The target was a DUF6894 domain-containing protein from Sphingomonas.

Target sequence: MPRWYFHLYQAGDLLLDPEGVEIADLAEVRTRAVAWARDIIAADARNGALYLDTRLCVADDRGATVLDIAFADAIAVVPGRDTVA

Starting nanobody, numbered sequentially along the chain: QVQLQESGGGLVQAGGSLRLSCAASGNRFYLAVYGWYRQAPGKERELVASIAYTGRANYADSVKGRFTISRDNAKNTVYLQMNSLKPEDTAVYYCAAVGYPGLLRGDLDESKYQYWGQGTQVTVSS

In silico complex, binder last:
């Protein structure tokens, strides 16, 4: 079964996924990548910040990037109405 | 980069309790996986407990029901509460971390842990 590595980029810093995950096909890889990005965004928000310049880059076992998901594209930010004076 | 510093070790009578602390530094502390490992003289280092960013904990069978791992994200600190201590718990205890575990959740093997503290001695006398 293919192994995929879910690396995180933020402000030019690379955080490598040290183990990777076996997933049968790329469609499932994309579904899990979006879910994981949203999990990280939720954890960031719980700790008081959004880092939407973060990217989740998925690589195959040869190091080739197959998906590149910006956090800003993983969620929708809906601005508040009449919140600015 | 994550830096780890253990404290709280010492000498305690069998049946007693100790609480180990691991102060961690680094960005996004709350995403890391933390583990406590121990090494007794003449033995291989072994996992005691681990905790993922979700709060999910895993324990070695030899400590289940006696030890509790926890984390306090406000203080960037991981704890190991050790109750009902036995002489065989005598070891150097190490705090270890994976700063970004990807999709993995606290059951990583020892070789995946990227950062290690210097260790703190726990001695349990009979």
């Amino acid at each position: 079964m293919p192994r995929w590595y879910f690396h995180l980029y933020q402000a030019g810093d690379l955080l490598l996924d040290p183990e990777g995950v076996e997933i049968a096909d790329l469609a499932e890889v994309r579904t899990r990548a979006v879910a994981w990005a949203r999990d990280i965004i939720a954890a960031d928000a719980r700790n008081g910040a959004l880092y939407l310049d973060t990217r989740l880059c998925v690589a195959d076992d040869r190091g080739a990037t197959v998906l590149d998901i910006a956090f800003a594209d993983a969620i929708a930010v809906v601005p508040g109405r009449d919140t600015v004076a | 980069q994550v830096q780890l510093q253990e404290s709280g070790g010492g000498l305690v009578q069998a049946g007693g309790s100790l609480r180990l602390s691991c102060a961690a530094s680094g960005n996004r502390f709350y995403l890391a996986v933390y583990g406590w490992y121990r090494q007794a003289p003449g033995k291989e280092r072994e996992l005691v407990a681990s905790i993922a960013y979700t709060g999910r904990a895993n324990y070695a069978d030899s400590v289940k029901g006696r030890f509790t791992i926890s984390r306090d994200n406000a203080k960037n600190t991981v704890y190991l509460q050790m109750n009902s201590l036995k002489p065989e718990d005598t070891a150097v205890y190490y705090c270890a971390a994976v700063g970004y575990p990807g999709l993995l959740r606290g059951d990583l093997d020892e070789s995946k842990y990227q950062y290690w503290g210097q260790g703190t001695q726990v001695t349990v006398s009979s």

Nothing was measured in the lab, so every structure and outcome here is a computed prediction.

The first trial changed the binder's arginine 28 to tyrosine and tyrosine 100 to isoleucine. Arg28, in CDR1, had formed a salt bridge with the target's Asp44 and contacted Tyr51 and Thr54. Tyr100, in CDR3, had lain against the target's His7, Leu8, Leu15, Leu16 and Asp17, hydrogen-bonding to Trp36 and the Phe6 backbone. The pair was predicted to weaken binding, so the starting design remained the reference, the best so far. No reliable pose emerged, perhaps because both polar anchors were gone.

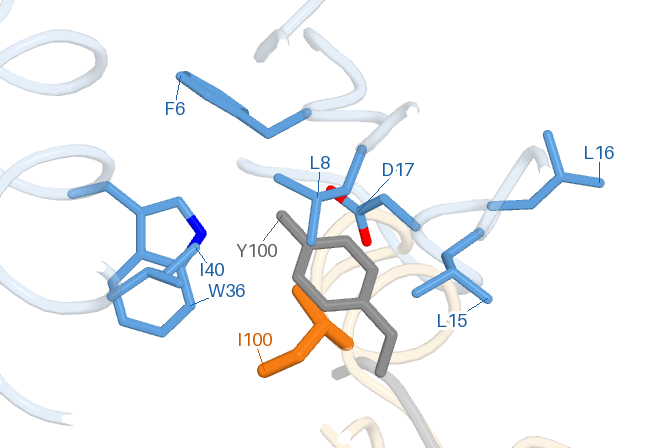
Tyrosine 100 to isoleucine, overlaid on the earlier pose near target Phe6, Leu8 and Trp36, with the old side chain gray, the new one orange and target residues blue. Each close-up shows one of several predicted models, with close polar atoms joined by dashes; the text follows the consensus of the predictions, so the two can differ.

Trial 2 combined tyrosine 30 to asparagine with arginine 105 to proline. Tyr30 had covered the target's helical Ala43, Asp44 and Asn47, hydrogen-bonding to Asp44; Arg105 had no steady contact. The predicted effect was weaker binding. The placement became uncertain: asparagine lacks the ring's surface, and proline may have strained CDR3.

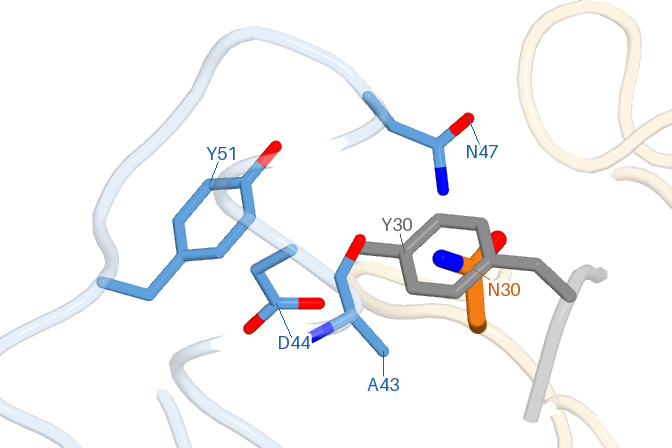
Tyrosine 30 to asparagine beside target Ala43, Asp44 and Asn47.

Trial 3 changed glycine 99 to glutamate and proline 101 to valine in CDR3. Gly99 had no steady contact, and Pro101 only grazed the target's Asp17 and Pro18. Modelling predicted tighter binding, and this variant became the reference. Val101 settled against target Pro18, a plausible nonpolar match, while Glu99 found no steady partner. Elsewhere, Arg28 switched from target Asp44 to Asp13, Tyr53 gained target Ile40 and Ala43, and Tyr30 and Leu31 lost some packing, so the cause could not be isolated.

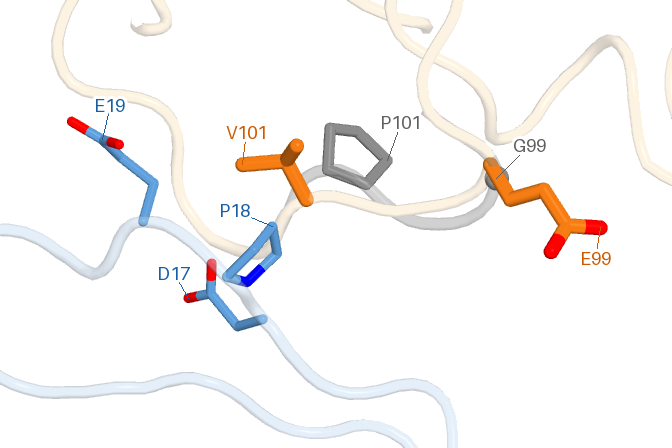
Proline 101 to valine and glycine 99 to glutamate, with target Asp17, Pro18 and Glu19.

Trial 4 paired tyrosine 100 to leucine with leucine 103 to tryptophan. Tyr100 had bonded to the target's Phe6 and Trp36, and Leu103 had rested on its Phe6, Val21 and Arg32. The modelled interaction was far weaker than the reference's, with no dependable pose. Leucine cannot supply tyrosine's hydrogen bonds, and tryptophan may have crowded position 103.

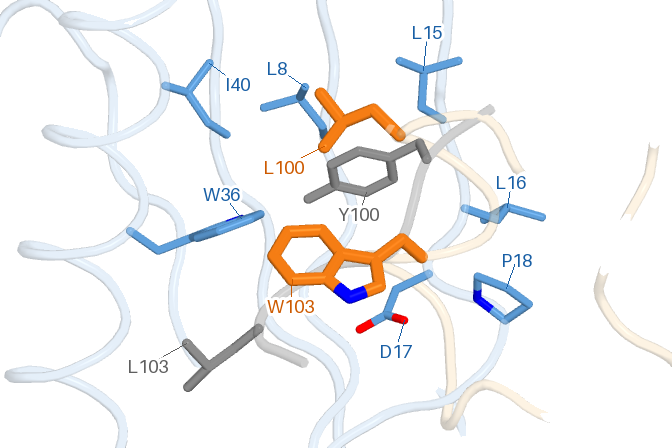
Tyrosine 100 to leucine and leucine 103 to tryptophan, overlaid on the earlier pose near target Leu8, Leu15 and Trp36.

Trial 5 changed tyrosine 100 to methionine and lysine 112 to tyrosine. Tyr100 had sat among the target's Leu8, Leu15 and Leu16, while Lys112 had touched its Pro18 and formed a salt bridge with Glu19. Binding was predicted to weaken sharply, and the pose was unresolved. Methionine kept nonpolar bulk, which apparently could not offset losing the ring, the hydroxyl and the lysine's charge.

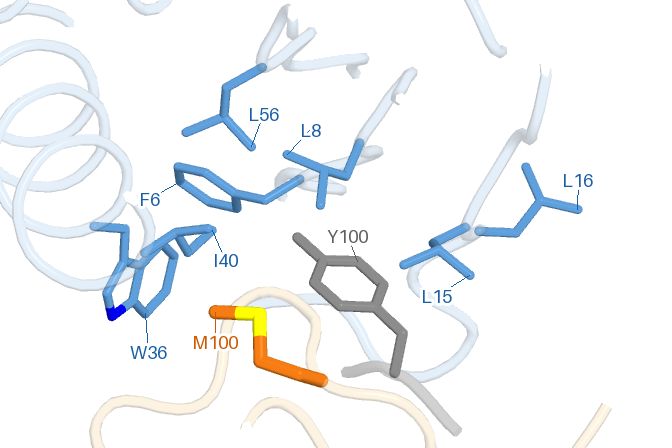
Tyrosine 100 to methionine among target Phe6, Leu8, Leu15 and Trp36.

Trial 6 combined tyrosine 53 to phenylalanine with glycine 102 to leucine. Tyr53, in CDR2, had lain along the target's Trp36, Ile40 and Ala43, hydrogen-bonding to the Ile40 backbone. Gly102's backbone had bonded to target Asp17. The expected effect was much weaker binding, and no convincing complex formed. Either the lost hydroxyl or new bulk at the glycine could have been responsible.

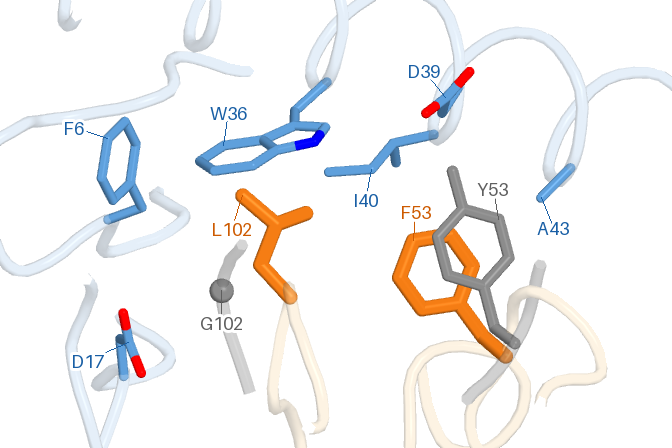
Tyrosine 53 to phenylalanine and glycine 102 to leucine, with target Asp17, Trp36 and Ile40.

Trial 7 paired tyrosine 53 to phenylalanine with leucine 104 to glycine. Tyr53 had held the same helical patch, and Leu104 had no steady contact. This variant was expected to bind far more tightly and became the reference. Phe53 covered the target's Trp36, Asp39, Ile40 and Ala43, while Gly104 skimmed Glu19 through Val21. Arg28 returned to target Asp44 and reached Gln10, Tyr30 and Leu31 regained their packing, and Lys112 lost its salt bridge. A plain ring may suit this largely nonpolar patch, and glycine may have relaxed CDR3. The contrast with trial 6 cast suspicion on Leu102.

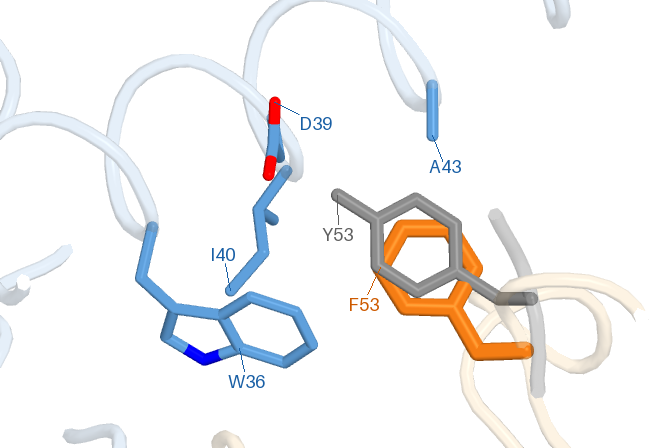
Tyrosine 53 to phenylalanine against target Trp36, Asp39, Ile40 and Ala43.

Trial 8 changed tyrosine 100 to glutamate and glycine 102 to methionine. Both original residues had contacted target Asp17, with Tyr100 also lying among the target's leucines. The computed interaction was far weaker than the reference's and had no reliable geometry. Glutamate probably fitted poorly between nonpolar residues and an aspartate, and methionine again added bulk at 102.

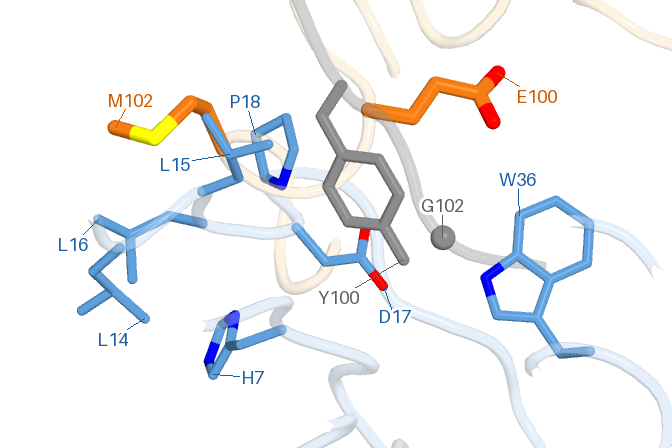
Tyrosine 100 to glutamate and glycine 102 to methionine, overlaid on the earlier pose near target Leu15, Asp17 and Trp36.

Trial 9 combined arginine 28 to phenylalanine with glycine 106 to arginine. Arg28 had engaged the target's Gln10 and Asp44, and Gly106's backbone had bonded to its Glu19. A large loss of binding was predicted, with no settled pose. Phenylalanine cannot form a salt bridge, and replacing glycine may have distorted the loop, despite arginine's seemingly suitable charge.

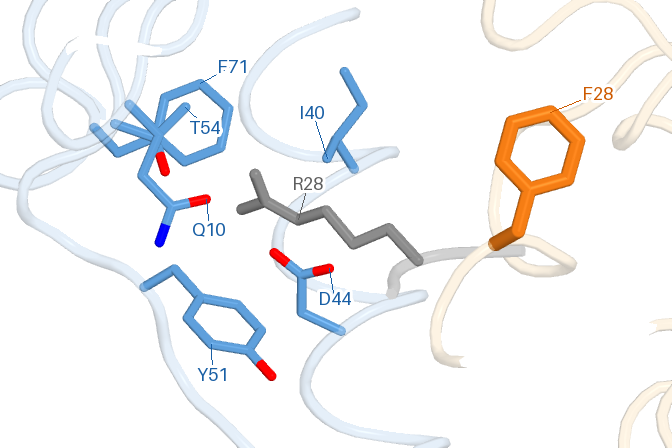
Arginine 28 to phenylalanine, overlaid on the earlier pose near target Gln10, Asp44 and Tyr51.

Trial 10 changed tyrosine 100 to tryptophan and leucine 103 to glycine. Tyr100 had bonded to the target's Phe6 and Trp36, and Leu103 had contacted those residues plus Val21 and Arg32. The computed result was much weaker binding. Trp100 kept the Phe6 bond and reached target Ile40 but lost the Trp36 bond, and Gly103 made only glancing contact. Phe53 also slipped off target Trp36 and Ala43, suggesting that the larger ring disturbed the fit.

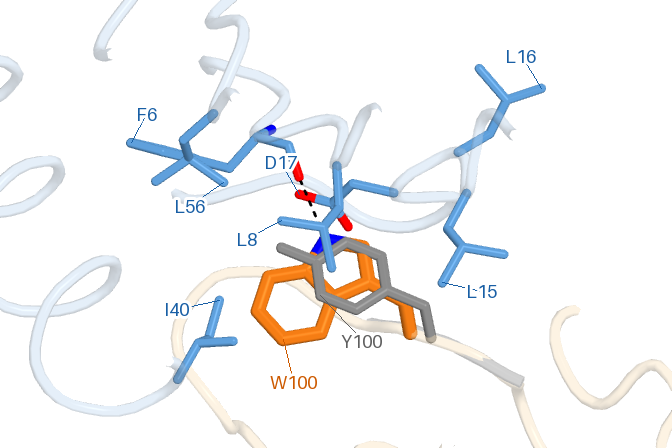
Tyrosine 100 to tryptophan among target Phe6, Leu8, Leu15 and Ile40.

Trial 11 paired phenylalanine 29 to tyrosine with tyrosine 30 to phenylalanine. Phe29 had brushed the target's Asn47, and Tyr30 had contacted its Ala43, Asp44 and Asn47. Modelling predicted looser binding than the reference's. Tyr29 had no steady contact, while Phe30 stayed on Ala43 and Asp44 but lost Asn47 and the hydrogen bond to Asp44. The hydroxyl therefore seemed useful on this more polar stretch of helix.

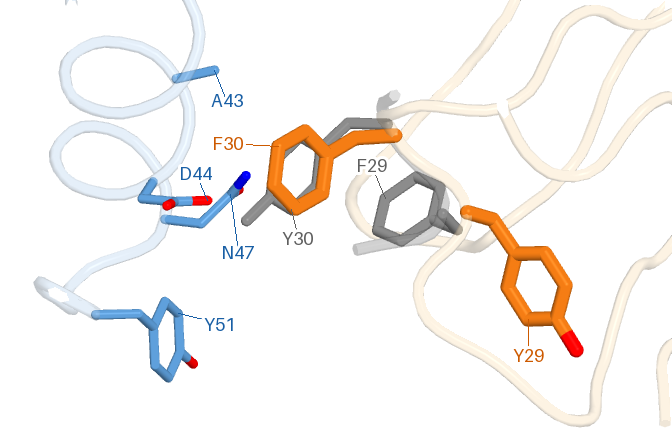
Tyrosine 30 to phenylalanine and phenylalanine 29 to tyrosine, with target Ala43, Asp44 and Asn47.

Trial 12 changed arginine 28 to tyrosine and tyrosine 100 to leucine. Arg28 had bonded to the target's Gln10 and Asp44, and Tyr100 to its Phe6 and Trp36. The modelled interaction was far weaker, without a trustworthy pose. As in the first trial, removing both sets of polar contacts was the probable cause.

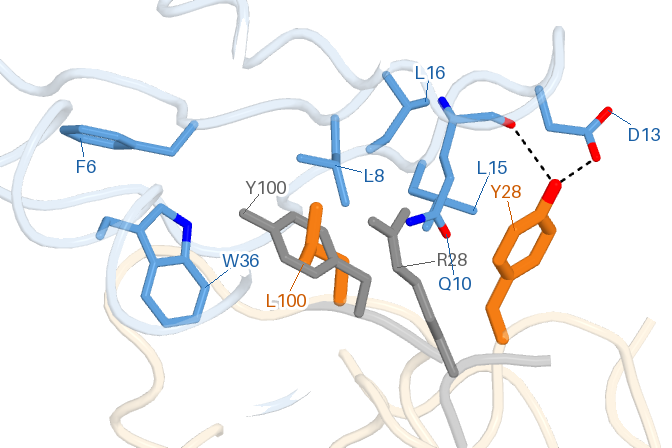
Tyrosine 100 to leucine and arginine 28 to tyrosine, with target Phe6, Gln10 and Trp36.

Trial 13 combined glycine 102 to arginine with arginine 105 to tyrosine. The original backbones had bonded to the target's Asp17 and Glu19, respectively. Binding was predicted to fall steeply, and the binder could not be placed reliably. Even a charge complementary to Asp17 did not rescue this pair, consistent with position 102 needing glycine's small size or flexibility.

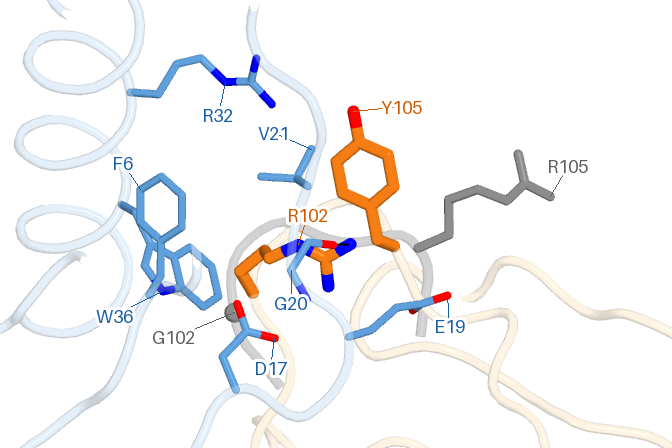
Glycine 102 to arginine and arginine 105 to tyrosine, with target Asp17, Glu19 and Trp36.

Trial 14 changed phenylalanine 53 to leucine and tyrosine 100 to tryptophan. Phe53 had spanned the target's helix from Trp36 to Ala43, and Tyr100 had bonded to Phe6 and Trp36. The expected effect was far weaker binding. Leu53 retained only Trp36, probably lacking the ring's reach. Trp100 touched Trp36 without hydrogen-bonding to it, and Gly102 lost its bond to target Asp17.

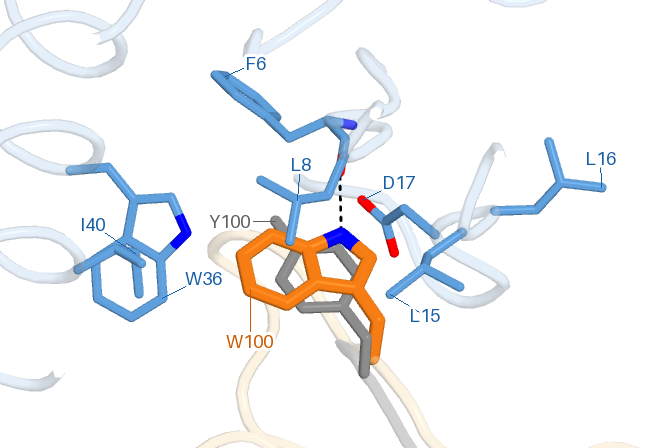
Tyrosine 100 to tryptophan beside target Asp17, Trp36 and Ile40.

Trial 15 paired arginine 28 to proline with tyrosine 100 to lysine. Arg28 had held the target's Gln10 and Asp44, and Tyr100 its leucine-rich site. The variant was predicted to bind much less tightly. The pose shifted: Pro28 made a backbone bond to target Asn47, Lys100 only skimmed target Gln10 and Leu15, and Tyr30 left target Ala43 and Asp44 for Leu8 and Ile40. The new contacts apparently could not replace the old anchors.

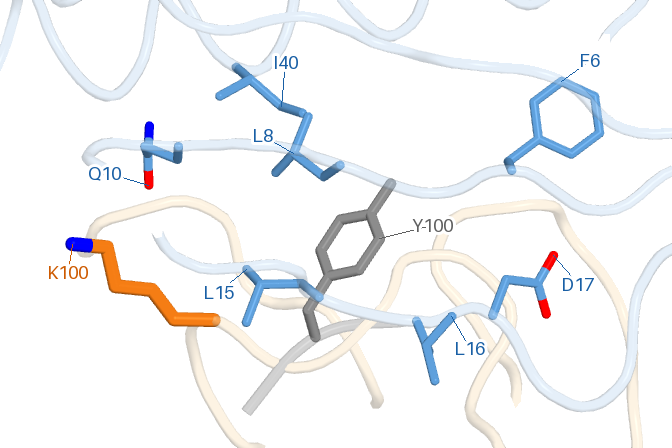
Tyrosine 100 to lysine near target Leu8, Gln10 and Leu15.

Trial 16 changed leucine 31 to isoleucine and leucine 103 to glycine. Leu31 had rested on the target's Ile40, and Leu103 on its Phe6, Val21, Arg32 and Trp36. Computed binding roughly matched that of the reference, which was kept. Both new residues made only faint contacts, so the leucines' packing seemed dispensable. This pointed to Trp100 as the main liability in trial 10.

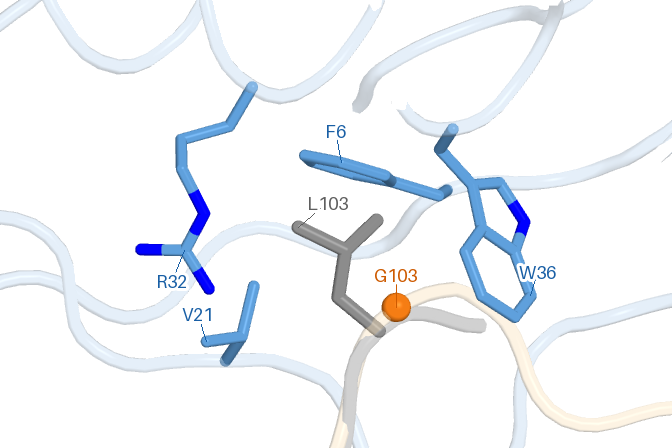
Leucine 103 to glycine beside target Phe6, Val21, Arg32 and Trp36.

Trial 17 combined tyrosine 100 to tryptophan with leucine 108 to valine. Tyr100 had bonded to the target's Phe6 and Trp36, and Leu108 had lain on its Pro18 and Glu19. Binding was predicted to weaken greatly. Trp100 again packed widely without the Trp36 bond, and Val108 just grazed Glu19. Although Lys112 gained bonds to the target, Arg105 and Gly106 lost theirs to Glu19, suggesting that CDR3 had been displaced.

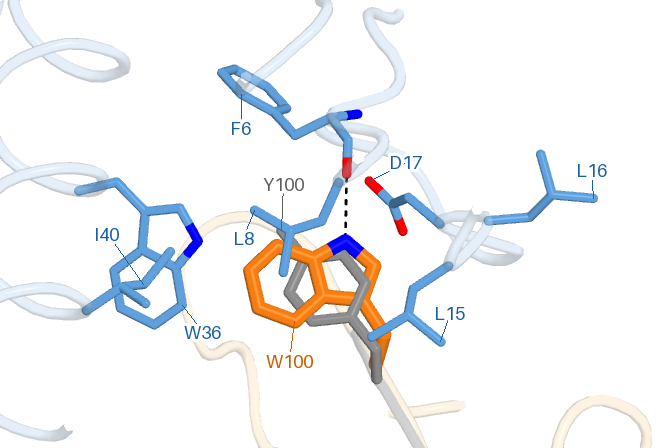
Tyrosine 100 to tryptophan among target Phe6, Leu15, Asp17 and Trp36.

Trial 18 changed phenylalanine 29 to isoleucine and leucine 108 to valine. Phe29 had brushed the target's Asn47, and Leu108 had touched its Pro18 and Glu19. The predicted effect was stronger binding, and the variant became the reference. Ile29 had no steady contact and Val108 touched only Glu19, so the contacts did not explain the gain. Valine's presence here did further implicate Trp100 in trial 17.

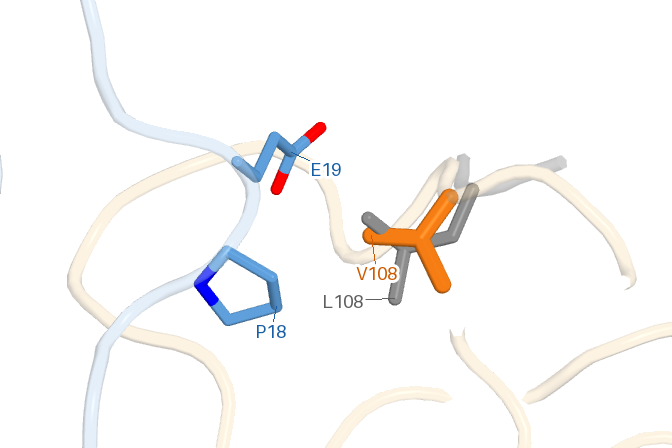
Leucine 108 to valine beside target Pro18 and Glu19.

This design was the best overall, with a confidently modelled interface and far stronger predicted binding than the start. It carried Ile29, Phe53, Glu99, Val101, Gly104 and Val108.

Final sequence: QVQLQESGGGLVQAGGSLRLSCAASGNRIYLAVYGWYRQAPGKERELVASIAFTGRANYADSVKGRFTISRDNAKNTVYLQMNSLKPEDTAVYYCAAVEYVGLGRGDVDESKYQYWGQGTQVTVSS

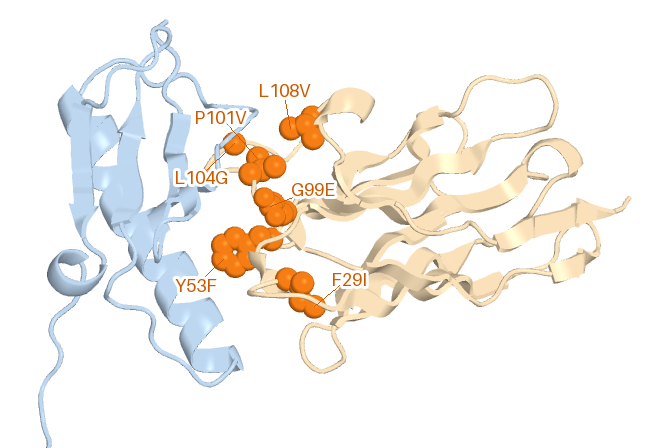
The whole final complex, with the target pale blue, the binder pale orange and side chains differing from the start as orange spheres.

Because substitutions came in pairs, the preferences of individual positions remain inferences. Most consistently, the predictions favored tyrosine at binder position 100, with its ring among the target's Leu8, Leu15 and Leu16 and hydrogen bonds to Trp36 and the Phe6 backbone. Every variant with an aliphatic, charged or larger aromatic residue there fared worse.

Along the target's helix, the predictions favored phenylalanine at binder position 53 over Trp36, Ile40 and Ala43, and both tyrosine at 30 and arginine at 28 to engage Asp44. Against the target's loop from Asp17 to Val21, they favored a closely fitting CDR3, with valine at 101, glycines at 102, 104 and 106, and backbone hydrogen bonds to Asp17 and Glu19. Binder positions 29, 31 and 108 accepted some smaller or reshaped nonpolar residues, and 103 tolerated glycine. The changes to avoid, by these predictions, were replacing Tyr100, adding bulk at 102 or 106, shrinking the ring at 53, and removing the polar groups that held target Asp44.